# Nanobody mutations against a Gracilibacillus thioredoxin family protein

Target (possibly a single domain of the protein): MEDQRIDVYISDNNTECERLVDFLQEADISFTLKNTTENKQHLTDLQKNNIYLTPAIIIDDHYQVIGFQPDKIRRFLRK

Starting nanobody: QVQLVESGGGLVQAGGSLRLSCAASESISSLYAVGWFRQAPGPEREFVATIAISSGSTYYRNSVKGRFTISRDNAKNTVYLQMNNMKPEDTAVYYCAAIRKDISLKPSAYDYWGQGTQVTVSS

Structure prediction before any mutation:
Amino acid sequence: MEDQRIDVYISDNNTECERLVDFLQEADISFTLKNTTENKQHLTDLQKNNIYLTPAIIIDDHYQVIGFQPDKIRRFLRK
Amino acid sequence: QVQLVESGGGLVQAGGSLRLSCAASESISSLYAVGWFRQAPGPEREFVATIAISSGSTYYRNSVKGRFTISRDNAKNTVYLQMNNMKPEDTAVYYCAAIRKDISLKPSAYDYWGQGTQVTVSS
């Protein structure tokens, strides 16, 4: 209904990725994790969106925020 | 269809430890991730921890990080949640859940659920 698709792309051993996941959890936002270290297809998918850095978040298959940018993320969240 | 059965719940004093088990009716190597959710009085199941079965990668709710450890034993088709330094706010019904496709912190993404096991932490 108002359930946003929130895909969070991360890599291992990355403090900024941990900060993004922490932020989303503290904001009570549910999401799907796409670990690019664990599954190279996630890295390929990210690069198809012209994103070459983690963390990155793609909201509703459209809005993209590269890096940990909480103010930008809040702008695209419906909750 | 995978059936999940939780065990190991009970009463524990604050600061104590419990280990929960989630036994699967078939090989867990057919699952992408198995995780634990909990529900205190209130409407929503809350993410606790999840493990990717193939890679062993783990993800935790911030409030349990450092206190809880999720692990798997593929030979026994079982996922464990070791809960240490337990606090009254950990009191809940704990559910095991499984998903075949991705890792998610969303309860709605999980296809298979156990019946739940009560964990009560007294002060």
């Amino acid at each position: 209904m108002e359930d946003q698709r929130i895909d969070v792309y991360i890599s291992d051993n990355n403090t900024e990725c941990e900060r993004l996941v922490d932020f989303l959890q503290e904001a009570d936002i549910s999401f799907t994790l796409k670990n690019t270290t664990e599954n190279k297809q996630h890295l390929t998918d990210l690069q198809k969106n012209n994103i070459y850095l983690t963390p990155a978040i793609i909201i509703d298959d459209h809005y993209q925020v590269i890096g940990f940018q909480p103010d930008k993320i809040r702008r695209f969240l419906r909750k | 269809q995978v059936q999940l059965v939780e065990s190991g719940g009970g009463l524990v004093q604050a600061g104590g430890s419990l280990r929960l088990s989630c036994a699967a009716s078939e090989s867990i190597s057919s699952l992408y991730a198995v995780g634990w959710f909990r529900q205190a009085p209130g409407p929503e199941r809350e993410f606790v921890a999840t493990i990717a079965i193939s890679s062993g990668s783990t993800y935790y709710r911030n409030s349990v990080k450092g206190r809880f450890t999720i692990s798997r034993d593929n030979a026994k088709n079982t996922v464990y949640l070791q809960m240490n330094n337990m606090k009254p706010e950990d009191t809940a019904v704990y559910y095991c859940a499984a998903i075949r496709k991705d890792i998610s912190l969303k309860p709605s993404a999980y296809d298979y659920w156990g019946q739940g096991t009560q964990v009560t932490v007294s002060s």

The site on the target comprised strand residues T32 to N35, helix residues V21, Q25, E26 and H42, and loop residues including D3, S30, F31 and E38. In the starting design, the binder's CDR3 paired backbone to backbone with target F31 and L33, while CDR2 and the adjoining framework reached Q25, N35 and E38. Numbering is sequential along each chain. All structures and binding outcomes here were computed, not measured.

## Trial 1

Y32I in CDR1 with D102N in CDR3 reduced predicted binding, and neither was kept. Binder Y32 had only grazed target E38, N39 and H42, while D102 had rested against target T32. The variant could not be placed reliably, leaving the cause unclear.

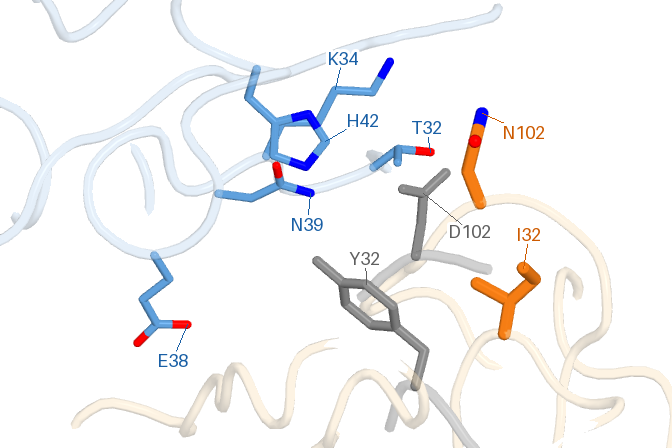
Y32I and D102N near target T32, E38 and H42, with old side chains gray, new ones orange and target residues blue. Dashes in these pictures mark polar contacts in a single prediction; a bond that most other predictions lack is treated as absent in the text.

## Trial 2

The CDR3 mutation L105V was predicted to bind worse and was discarded. Leucine had lain against target Q25, F31 and L33, its backbone hydrogen-bonded to that of F31. No dependable pose emerged, but the shorter valine may have lost nonpolar contact with nothing to compensate.

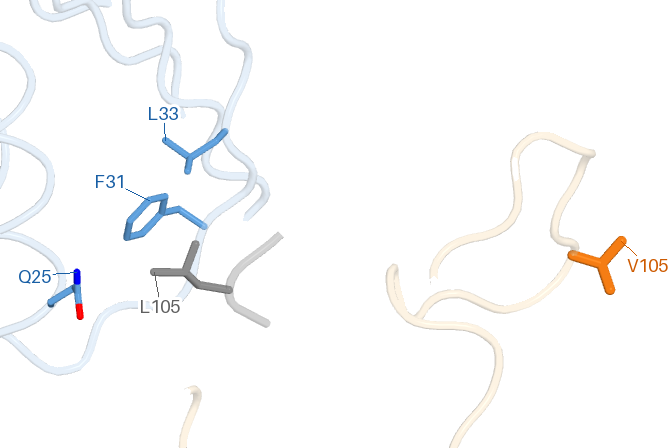
L105V overlaid on the earlier pose, with target Q25, F31 and L33.

## Trial 3

Y32F left predicted binding essentially unchanged and was not adopted. The tyrosine had been peripheral to target E38, N39 and H42, so its hydroxyl probably contributed little at this stage, although the variant's pose was uncertain.

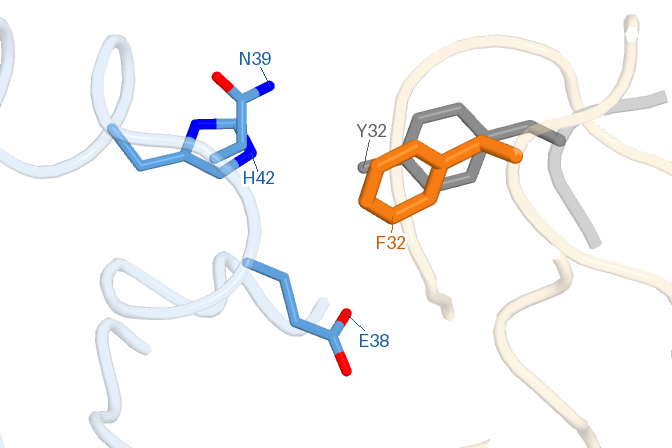
Y32F near target E38, N39 and H42.

## Trial 4

Y59K in CDR2 with S104T in CDR3 was inferior by the score and was dropped. Y59 had contacted target L33 and hydrogen-bonded to N35, and S104 had bonded to the target's F31 backbone. Lysine may suit the nonpolar L33 poorly, or threonine may crowd the strand; neither mutation was isolated, and the pose was unresolved.

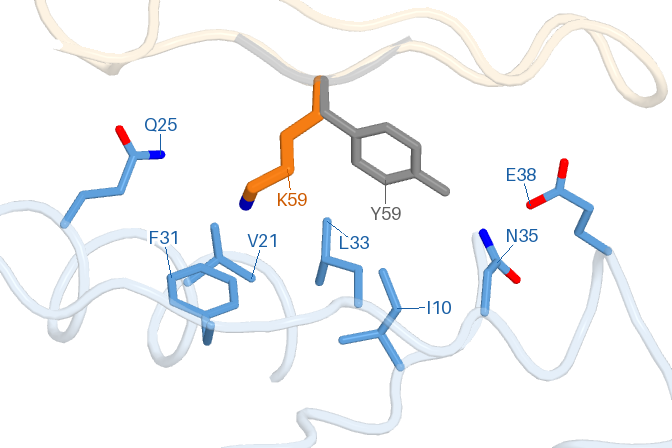
Y59K overlaid on the earlier pose, with target V21, Q25, L33 and N35.

## Trial 5

Y59F improved predicted binding, giving a new best design so far. Losing the hydroxyl removed the hydrogen bond to target N35, but the ring now touched V21 and Q25 as well as L33. This suggested that covering the largely nonpolar patch mattered more than that bond. Elsewhere, binder Y32 and N62 gained hydrogen bonds to target E38 and Q25, respectively, and binder L105 traded contact with L33 for S30.

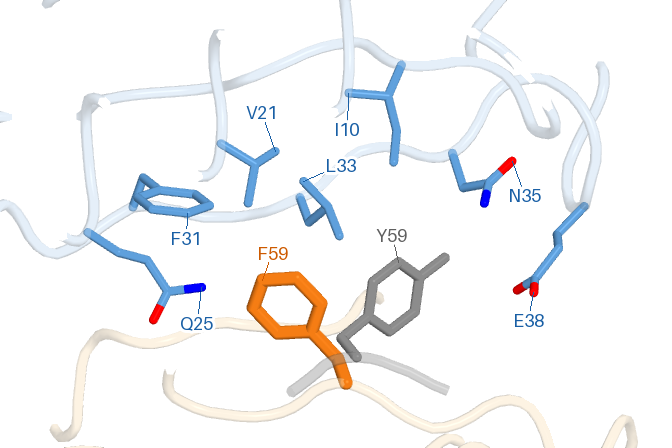
Y59F among target V21, Q25, L33 and N35.

## Trial 6

With S104G, predicted binding was sharply reduced, so serine stayed. It had hydrogen-bonded to the target's F31 backbone and to T32, against which it also sat. The variant had no trustworthy pose, but glycine lacks the hydroxyl and may also have loosened the paired stretch of CDR3.

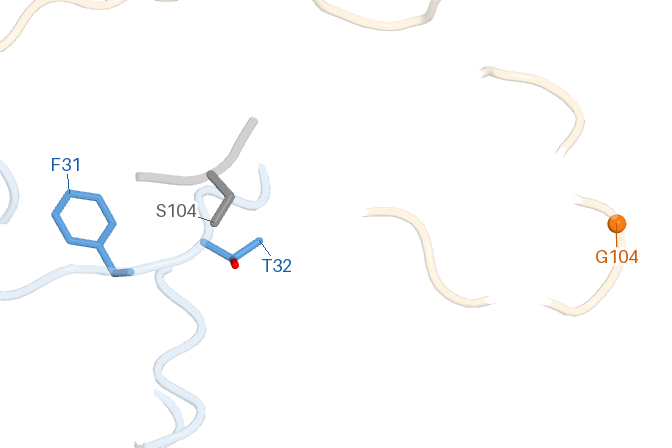
S104G overlaid on the earlier pose, with target F31 and T32.

## Trial 7

I103W with S108G, both in CDR3, was predicted to bind worse and was set aside. I103 had paired with the backbone of target L33, whereas S108 had only brushed D3. A bulky indole or a more flexible loop might have disturbed the pairing, but the uncertain pose could not distinguish these explanations.

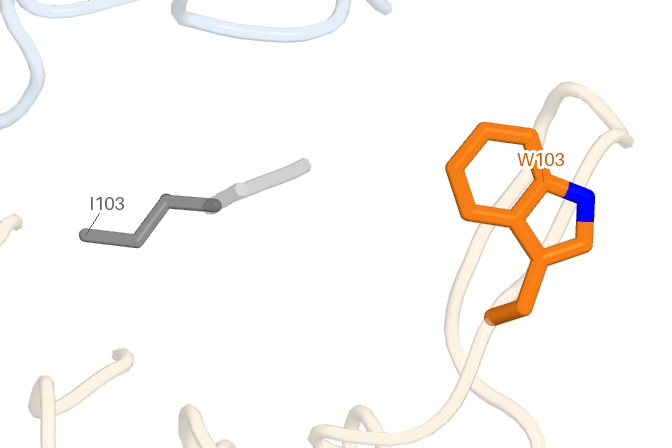
I103W overlaid on the earlier pose, with no target residue close enough to be drawn.

## Trial 8

I103L with L105T greatly improved predicted binding, and both entered the best design so far. L103 kept the backbone pairing with target L33 and added packing against it. T105 gave up leucine's contacts with target Q25 and S30, but stayed paired with F31 and added a side-chain hydrogen bond to its backbone. Valine is similar in shape yet cannot make that bond, which may explain the contrast with trial 2, although L103 could equally account for the gain. Bonds from the binder's framework to target Q25 and E26 also rearranged.

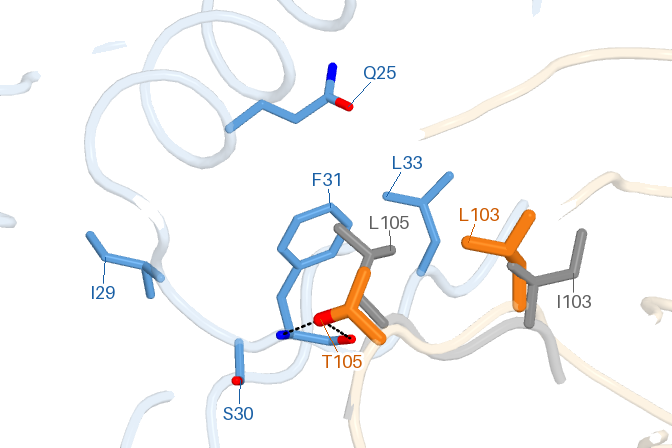
I103L and L105T beside target Q25, S30, F31 and L33.

## Trial 9

K106F in CDR3 was far inferior by the score and was not retained. The lysine had leaned on target S30 and, in the starting design, had formed a salt bridge with D3. A rigid, uncharged ring may fit this polar edge poorly, though no reliable pose was available to show it.

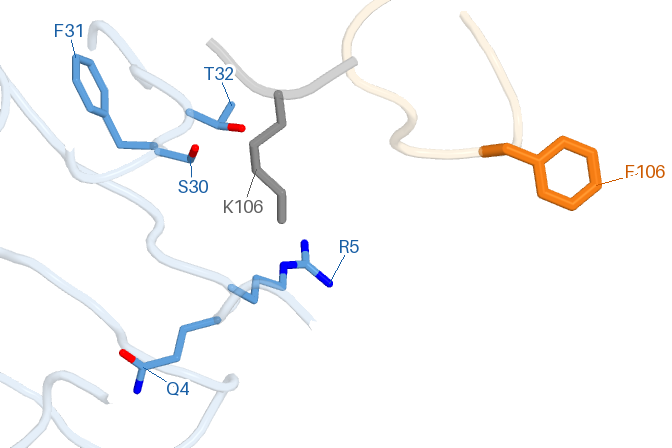
K106F overlaid on the earlier pose, with target R5, S30 and F31.

## Trial 10

The CDR2 mutation S55F was predicted to bind much worse and was rejected. S55 had no persistent target contact in the best design so far. The new ring pressed against target E38, while binder Y32 lost its packing there. Covering a carboxylate with a nonpolar group was plausibly costly.

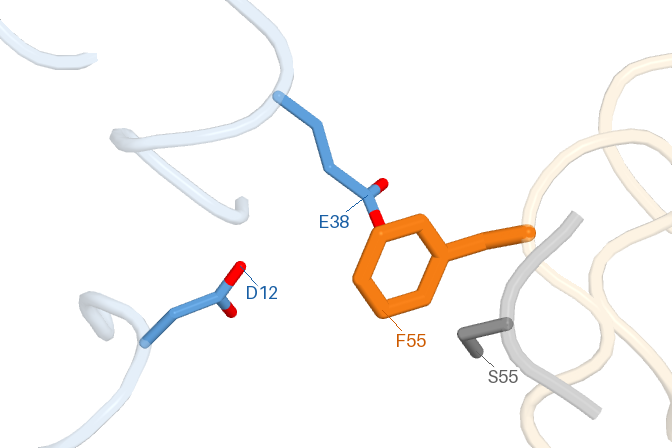
S55F near target D12 and E38.

## Trial 11

Y32R with D102N reduced predicted binding, and the pair was dropped. R32 replaced tyrosine's hydrogen bond and packing at target E38 with a salt bridge. N102 kept the hydrogen bond to target H42 and added contact with T32, while binder N62 lost a bond to the Q25 backbone. These contacts did not clearly explain the decline.

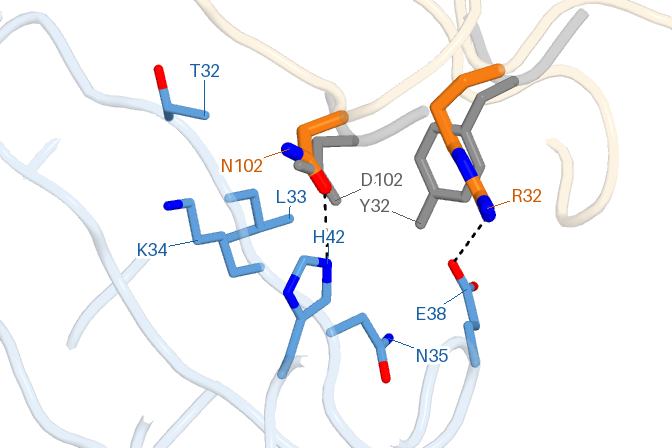
Y32R and D102N near target T32, E38 and H42.

## Trial 12

S54R with F59Y, both in CDR2, was superior by the score and became the best design so far. Position 54 had no lasting target contact before or after. The restored Y59 covered target L33 as well as V21 and Q25, whereas F59 had by then reached only the latter pair. Binder Y60 regained a backbone bond to Q25, while N62 lost bonds to the target helix. Coverage of the patch may have mattered more than the hydroxyl, consistent with trial 5, but an indirect effect of R54 could not be excluded.

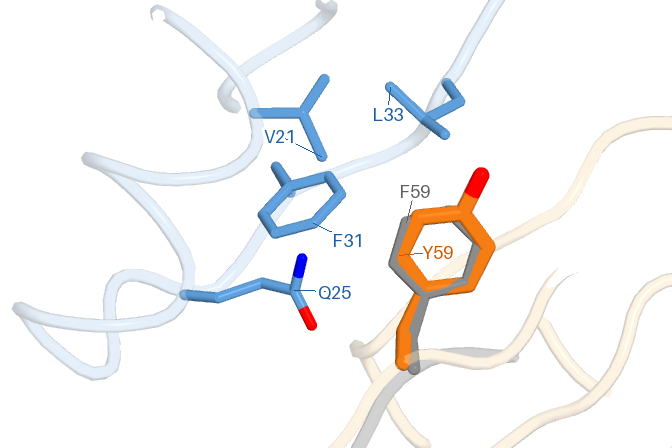
F59Y beside target V21, Q25, F31 and L33.

## Trial 13

L103F with S104G strongly reduced predicted binding and was not carried forward. L103 had paired with and packed against target L33, and S104 had bonded to F31 and T32. The pose was unresolved. S104G alone had already been very unfavorable, so the effect of F103 remained unknown.

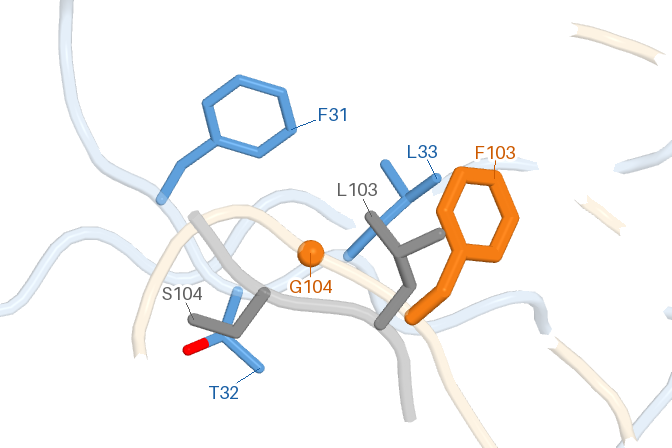
L103F and S104G near target F31, T32 and L33.

## Trial 14

Y59T with S104Q was predicted to bind far worse and was discarded. Threonine was probably too short to span target V21, Q25 and L33 as tyrosine had, and glutamine perhaps too long to reproduce serine's bonds to F31 and T32. No reliable pose supported either inference.

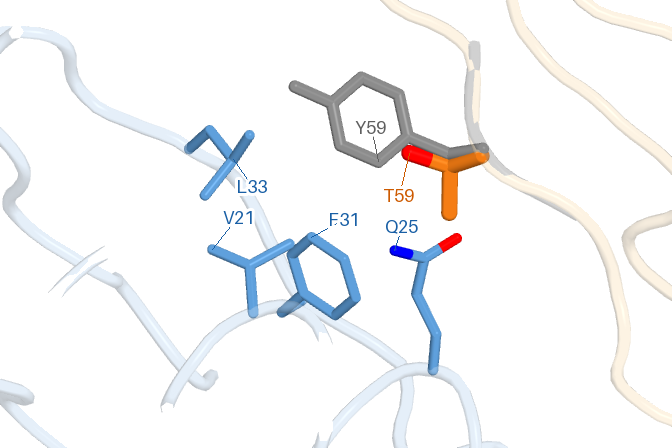
Y59T overlaid on the earlier pose, with target V21, Q25, F31 and L33.

## Trial 15

S55F with the CDR3 mutation K101S was markedly inferior by the score, and neither was kept. F55 again lay against target E38, where serine had made no steady contact. S101 lost lysine's marginal contact with target N39 and H42. Given trial 10, F55 could have sufficed to cause the decline.

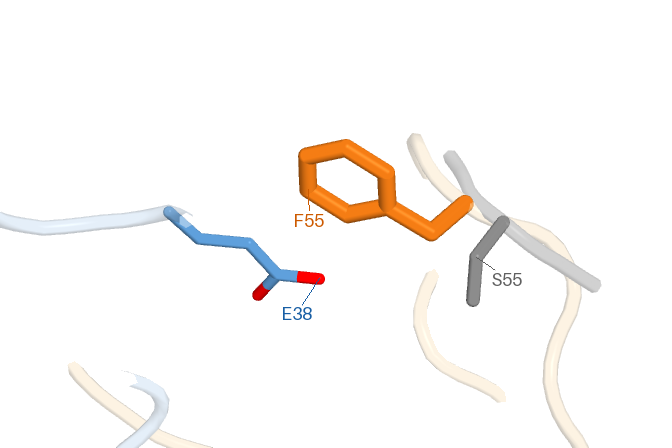
S55F beside target E38.

## Trial 16

Y59Q with S104Q greatly reduced predicted binding and was not adopted. The mutations removed the ring over target V21, Q25 and L33 and the small hydroxyl-bearing side chain at F31 and T32. The variant could not be positioned with confidence, and either loss may have been responsible.

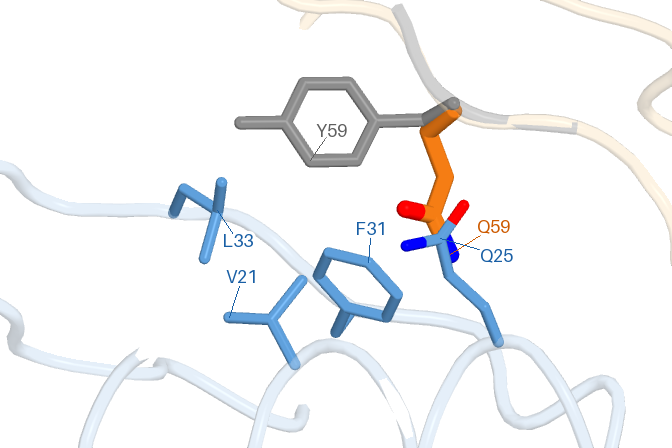
Y59Q overlaid on the earlier pose, with target V21, Q25, F31 and L33.

## Final design and the target's preferences

The best design overall came from trial 12 and differed from the start by S54R, I103L and L105T. It was predicted to bind far better than the start, with moderate confidence in the modelled interface.

Final nanobody: QVQLVESGGGLVQAGGSLRLSCAASESISSLYAVGWFRQAPGPEREFVATIAIRSGSTYYRNSVKGRFTISRDNAKNTVYLQMNNMKPEDTAVYYCAAIRKDLSTKPSAYDYWGQGTQVTVSS

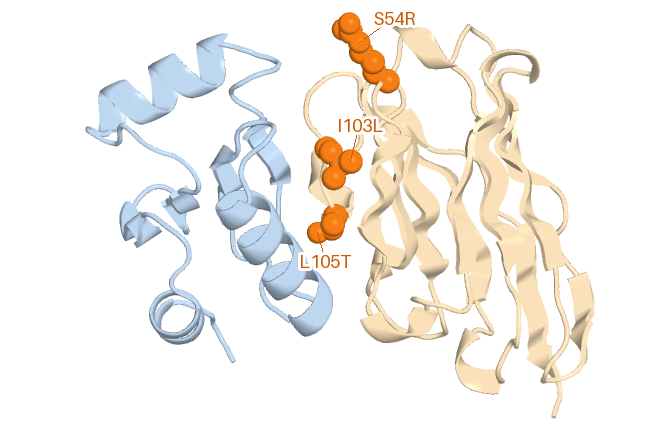
The final complex, with the target pale blue, the binder pale orange and side chains that differ from the start as orange spheres.

The predictions favored a CDR3 that paired with the target backbone at F31 and L33. The preferred binder residues were leucine at 103 against L33, serine at 104 bonding to F31 and T32, and threonine at 105 bonding to the F31 backbone, with L103 and T105 tested only together. Lysine at 106 suited the polar edge at target D3 and S30. Binder position 59 favored an aromatic ring, tyrosine or phenylalanine, over target V21, Q25 and L33. At the periphery, binder Y32, D102 and S108 hydrogen-bonded to target E38, H42 and D3, respectively, and framework residues Y60 and N62 contacted Q25, E26 and D28.

The clearest things to avoid, by these predictions, were glycine at binder position 104, phenylalanine at 55 or 106 and, less severely, valine at 105. Nonaromatic residues at 59 and larger ones at 104 also fared poorly, but were only tried in combination.